The target is a pyrin domain-containing protein from Cyprinus carpio.

Target sequence: MAYVSEQHLAALDDLDTDKLKRFKWRLKNHYCLSSAALEKADAPDTVDLMMKRFGPEEAVKISVEILRKMNQNHVAEQLEDKHKQTGNRLMLKLSL

Starting nanobody sequence: EVQLVESGGGLVQAGGSLRLSCVASGITLGDHYNAWYRQPPGNERDWVATIYDEGTEYADSVKGRFTVSRDNAKNTLYLQMNSLEPEDTATYYCWDSEKRIWGQGTLVTVSS

Computed backbone of the complex, before any changes:
Amino acid sequence: MAYVSEQHLAALDDLDTDKLKRFKWRLKNHYCLSSAALEKADAPDTVDLMMKRFGPEEAVKISVEILRKMNQNHVAEQLEDKHKQTGNRLMLKLSL
Amino acid sequence: EVQLVESGGGLVQAGGSLRLSCVASGITLGDHYNAWYRQPPGNERDWVATIYDEGTEYADSVKGRFTVSRDNAKNTLYLQMNSLEPEDTATYYCWDSEKRIWGQGTLVTVSS
Repeated sequence: MAYVSEQHLAALDDLDTDKLKRFKWRLKNHYCLSSAALEKADAPDTVDLMMKRFGPEEAVKISVEILRKMNQNHVAEQLEDKHKQTGNRLMLKLSL
Repeated sequence: EVQLVESGGGLVQAGGSLRLSCVASGITLGDHYNAWYRQPPGNERDWVATIYDEGTEYADSVKGRFTVSRDNAKNTLYLQMNSLEPEDTATYYCWDSEKRIWGQGTLVTVSS
């Protein structure tokens, strides 16, 4: 969880305020993450809300999908590649 | 055909325990991650727990009370739920990440 959440946050931290607003709009309207907390959420809050709703794996997959729809392809590729590395390892216990 | 079938739900008093089962057919659990989600009445489906080959993750609301496990010989995913609270009342769904499918759900009702 910690590695996945940190990688996910790094991707959203690359978005400026306007892009984050657009990202959250897609979460609300296309993925049904409708929450008063989301309206005021910064990047870490958004990761936490997505984690709660979708879980660690689906939250990342959804973010990659949204980033690509926003033409943030470099950020999407970086997140997807880091996520594949975590999946190929399969366990986070060895990272410490 | 590919199916996930949840069972073990029912009515239980607050503080009680239940063990949910999810039997898979047409698919082998354990090649990818599996998860439990729950949908409280009138609310959205929210993540509960995920199991990988060598690890587990839990939503904060269930940490320390719920344990997810897998029995590969029986092709079955489990959720042990202890110290149940009324807020745990929901339909619980099994999820397989490879086929991206849900089970039919099993209702858990926790009365005060």

All structures and binding effects here are computed estimates that only experiments could confirm.

Q: What does E98K, a charge reversal in the binder's CDR3, do to the starting design?

A: Predicted binding is essentially unchanged. Neither Glu98 nor Lys98 keeps a steady contact with the target, which may be why the charge matters little here. The starting design remains the incumbent, the best so far and the base for the next trial.

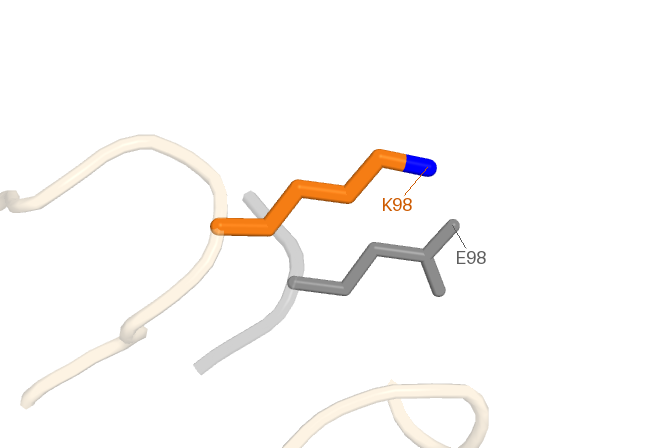
E98K is shown with the old side chain gray and the new one orange, and no target residue (otherwise blue) is near enough to draw. The close-ups each come from a single predicted structure, whose polar contacts are dashed; some don't hold up in repeat predictions, and the text doesn't count them.

Q: How does Y33M/Y52L/D53E, spanning CDR1 and CDR2, fare?

A: It is predicted to weaken binding greatly. Both binder tyrosines lay against target Glu57, with Tyr52 hydrogen-bonding to it and Tyr33 to target Glu58, while Asp53 only grazed target Leu90. Methionine and leucine cannot supply those bonds, but the variant has no reliable pose, and no single change can be blamed.

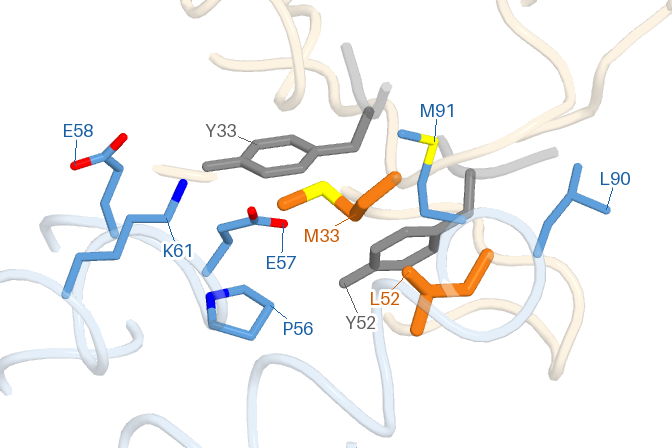
Y33M and Y52L appear with target residues including Glu57, Glu58 and Leu90.

Q: What about Y33P, in CDR1?

A: This change is predicted to strengthen binding greatly, giving a new incumbent. Pro33 gives up the hydrogen bond to target Glu58 but rests against target Glu57 and Asn88. The binder's Gly30 backbone now bonds to Asn88, and its Tyr52 reaches target Asn88 and Arg89, although its Trp47 loses a backbone bond to target Lys52. Compact, rigid proline may help the loops settle around Asn88.

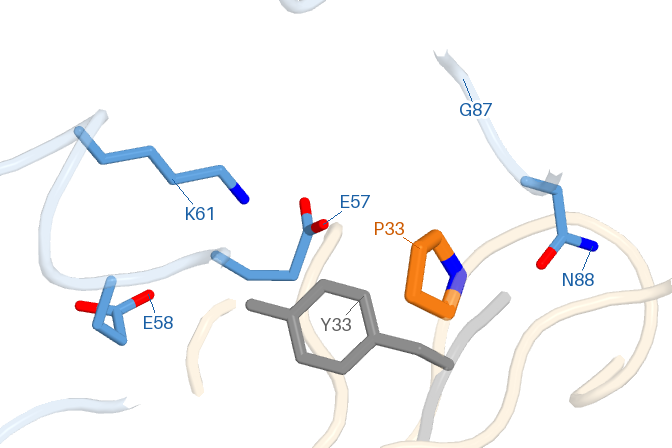
Y33P is shown with target Glu57, Glu58, Lys61, Gly87 and Asn88.

Q: With Pro33 in place, what does E98K do?

A: It is predicted to weaken binding. Glu98 lightly touched target Lys61, whereas Lys98 has no lasting contact. A lost attraction between opposite charges is plausible, though so faint a contact is thin evidence.

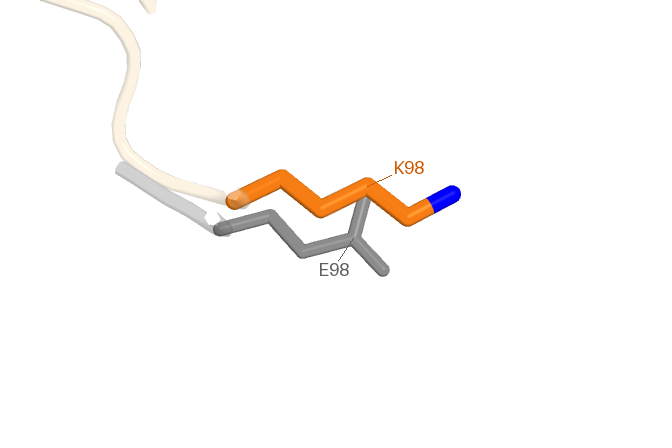
E98K is shown with no target residue within drawing range.

Q: What follows from D53S, in CDR2?

A: Binding is predicted to stay about the same. Like aspartate, Ser53 sits against target Asn88 and hydrogen-bonds to it, including backbone to backbone. The negative charge therefore seems dispensable.

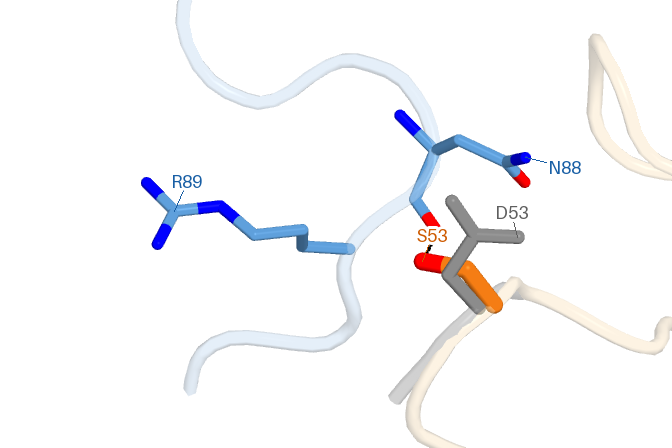
D53S appears beside target Asn88 and Arg89.

Q: And D53N, at the same position?

A: The prediction hardly moves, so the incumbent keeps Asp53. Asn53 preserves the hydrogen bonding to target Asn88, while binder Tyr52 loses touch with target Arg89. Several small polar side chains apparently serve here.

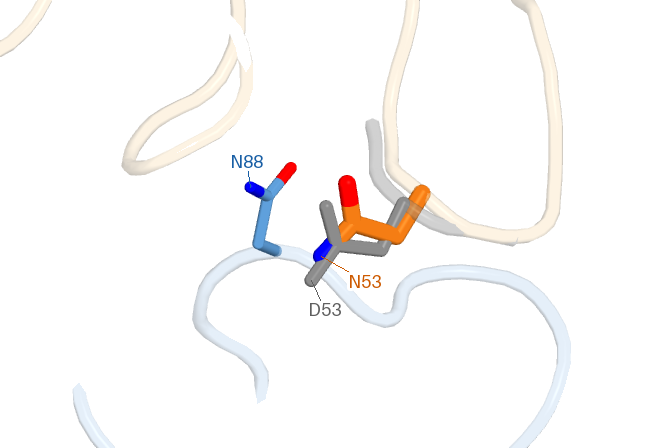
D53N appears beside target Asn88.

Q: What happens when T50Y puts an aromatic ring in CDR2?

A: Binding is predicted to weaken sharply. Thr50 only brushed target Pro56 and Glu57. Tyr50 presses against both and bonds to the backbone of target Phe54 and Glu58, but binder Gly30 and Pro33 lose target Asn88. The bulky ring may win its own contacts by displacing more valuable ones.

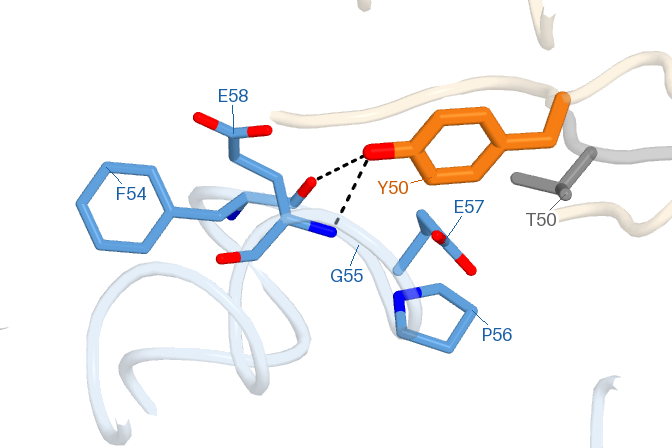
T50Y is shown with target residues Phe54 through Glu58.

Q: How does G30A, in CDR1, compare with the incumbent?

A: Predicted binding is about level, and Gly30 stays. The bond to target Asn88 comes from the backbone, so alanine can make it too. Binder Asp53 gains a bond to Asn88, while some packing against target Leu90 is lost.

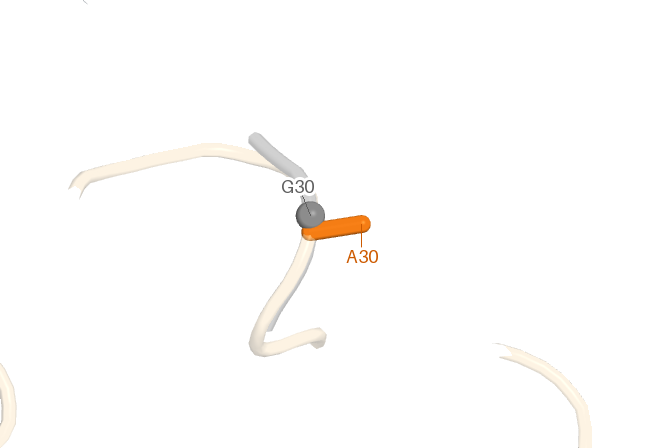
G30A is shown with no target residue close enough to include.

Q: What is the effect of D53L?

A: This trial is predicted to weaken binding. Leu53 lies against target Met91 instead of hydrogen-bonding to target Asn88. Since aspartate, serine and asparagine all hold Asn88 and fare alike, the hydrophobic contact seems a poor exchange.

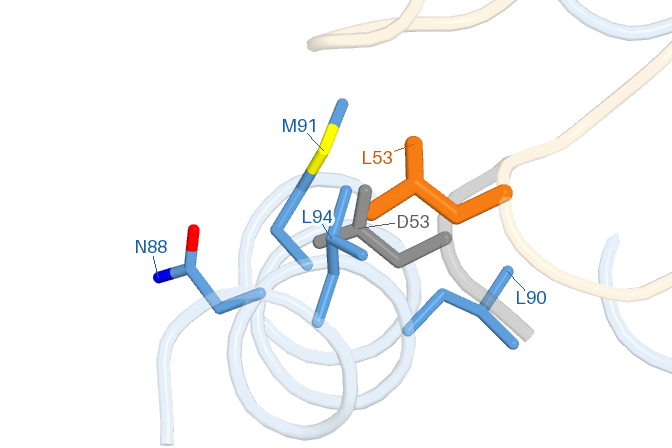
D53L appears with target Asn88, Leu90, Met91 and Leu94.

Q: What if three neighboring CDR2 residues change, as D53L/E54D/G55V?

A: Together they are predicted to weaken binding. Leu53 trades target Asn88 for Met91 and Leu94, position 54 loses its packing against target Arg89, and Val55, like the glycine it replaces, only skims the surface. Binder Gly30 and Pro33 also release Asn88, a likely cost that cannot be assigned to one change.

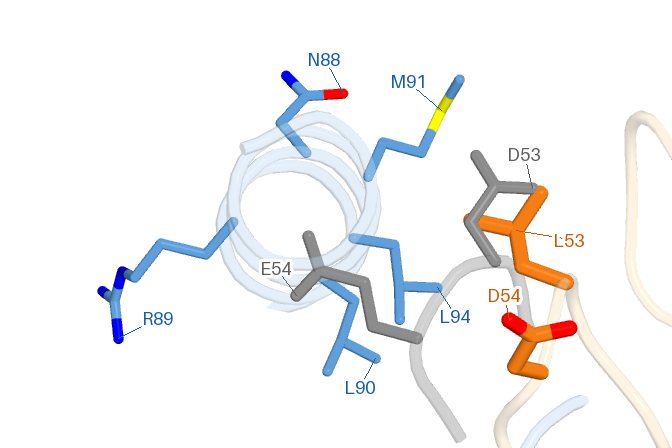
D53L and E54D are shown with target Asn88, Arg89, Leu90, Met91 and Leu94.

Q: How does D31G/Y52P/R100N, one change in each CDR, turn out?

A: Binding is predicted to weaken severely, and no dependable pose emerges. Binder Asp31 scarcely met the target, but Tyr52 bonded to target Glu57, and Arg100 formed salt bridges with target Glu58 and Glu65. Removing that hydroxyl and positive charge probably hurts, though the effects cannot be separated.

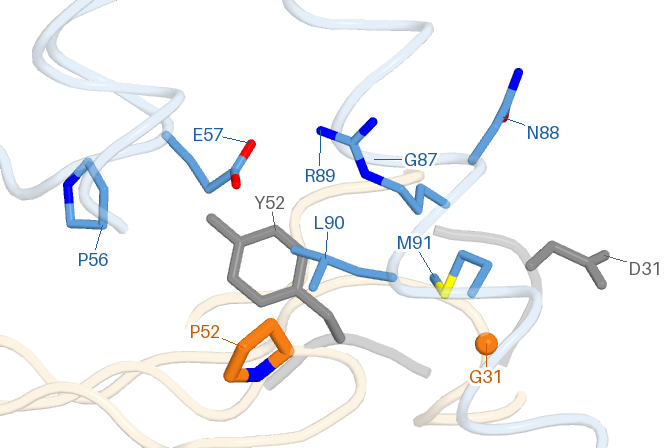
Y52P and D31G appear with target residues including Glu57, Asn88 and Leu90.

Q: What does Y52F do on its own?

A: It is predicted to weaken binding greatly. Tyr52 hydrogen-bonded to target Glu57 and lay along target Asn88, Arg89 and Leu90. Phe52 instead meets target Met1 and Pro56, and binder Gly30, Pro33 and Asp53 all lose contacts with Asn88. Only a hydroxyl has been removed, which suggests that it helps position both loops.

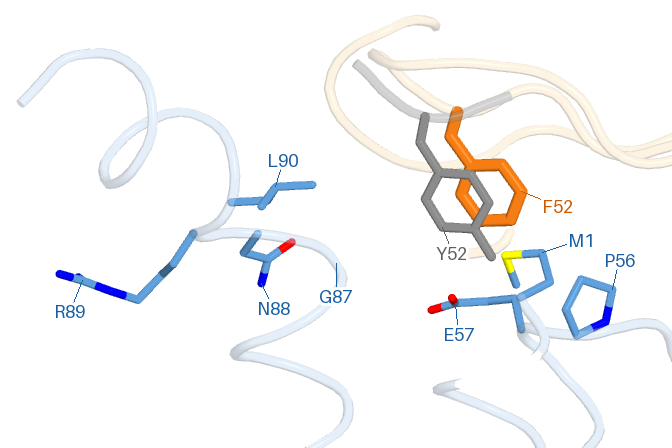
Y52F is shown with target residues including Met1, Pro56, Glu57 and Asn88.

Q: Where does G30L/I51T/G55D, in CDR1 and CDR2, lead?

A: The combination is predicted to weaken binding sharply. Binder Gly30 bonded to target Asn88, and Ile51 and Gly55 made glancing contacts, but none of the replacements holds the target steadily. Binder Tyr52 also loses its bond to target Glu57, and Asp53 its backbone bond to Asn88. Altered loop shape is a possible cause.

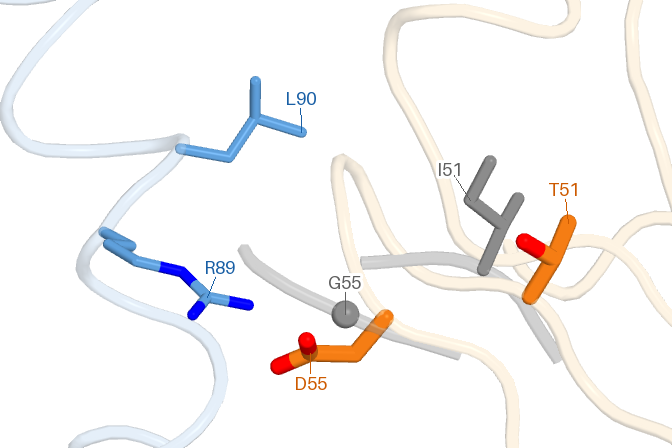
G55D and I51T appear with target Arg89 and Leu90.

Q: What comes of E57I, at the binder's own Glu57 in CDR2?

A: The change is predicted to strengthen binding, and it joins Pro33 in the new incumbent. Both side chains rest against target Leu90, but nonpolar isoleucine is probably the better partner for leucine. Binder Glu54 also gains a bond to the Leu90 backbone, while binder Thr50 and Trp95 settle against target Pro56 and Glu57, respectively.

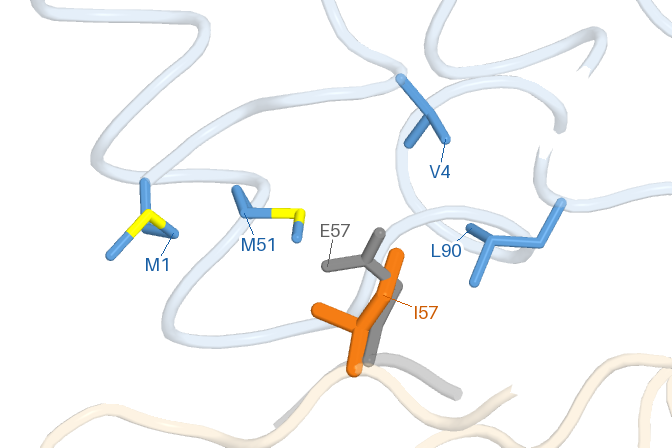
E57I is shown with target Met1, Val4, Met51 and Leu90.

Q: How does the design respond to P33Y/Y52I/R100Y?

A: Binding is predicted to weaken greatly, with no trustworthy pose. The binder gives up Pro33 beside target Asn88, the Tyr52 hydroxyl that bonded to target Glu57, and the Arg100 charge that paired with target Glu58 and Glu65. Any of these losses could contribute.

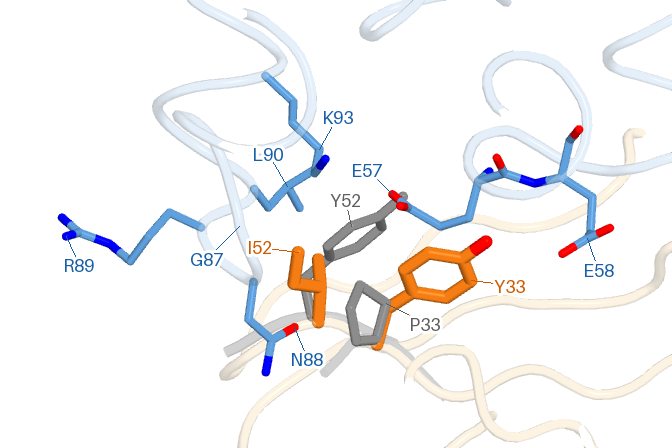
Y52I and P33Y are laid onto the earlier design's pose, with target residues including Glu57, Glu58 and Asn88.

Q: What results from D53S/E54D/E98K, in CDR2 and CDR3?

A: This set is predicted to strengthen binding, and all three changes enter the incumbent. Ser53 retains the hold on target Asn88. Where Glu54 touched target Arg89 and bonded to the backbone of target Leu90, the shorter Asp54 lies against target Arg89, Leu90 and Met91 and bonds to the backbones of the last two. Lys98 loses the faint contact with target Lys61.

Asp54 is a tempting explanation, since neither other change helped alone. However, it was never tried singly and also appeared in an unfavorable set with Leu53, so the credit stays with the combination.

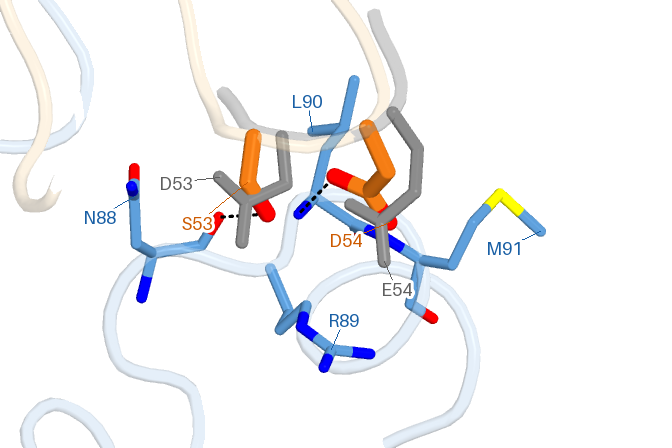
E54D and D53S appear with target Asn88, Arg89, Leu90 and Met91.

The best design overall carries Y33P/D53S/E54D/E57I/E98K and is predicted to bind far more strongly than the start.

Final sequence: EVQLVESGGGLVQAGGSLRLSCVASGITLGDHPNAWYRQPPGNERDWVATIYSDGTIYADSVKGRFTVSRDNAKNTLYLQMNSLEPEDTATYYCWDSKKRIWGQGTLVTVSS

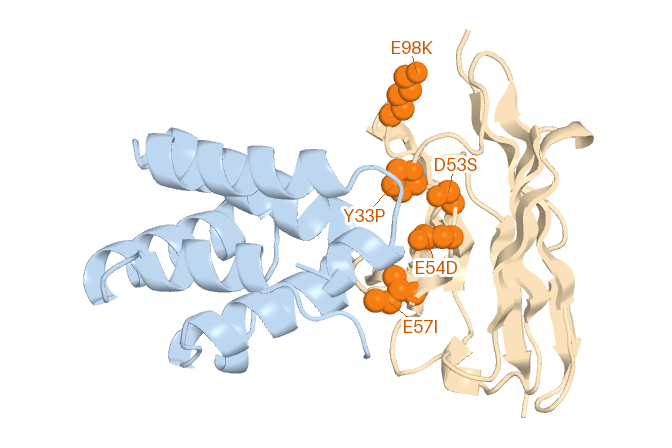
The final complex shows the target in pale blue and the binder in pale orange, with side chains that differ from the start as orange spheres.

The predictions favor a binder that holds target Glu57 together with the target stretch from Asn88 to Met91. On the binder, that means proline at 33, tyrosine with its hydroxyl at 52, a small polar residue at 53 and nonpolar isoleucine at 57, which ends up against target Tyr3. Aspartate at 54 is favored in company with Ser53 and Lys98.

Binder Arg100 complements target Glu58 and Glu65, although it was never changed alone. In the binder's framework, aromatic Tyr37 and Trp47 cover the area around target Phe54, and Asp46 pairs with target Arg53, but no trial tests these positions.

The predictions argue against a bulky ring at 50, leucine at 53 and removal of the Tyr52 hydroxyl. More broadly, they disfavor new contacts gained at the expense of the hydrogen bonds around target Asn88.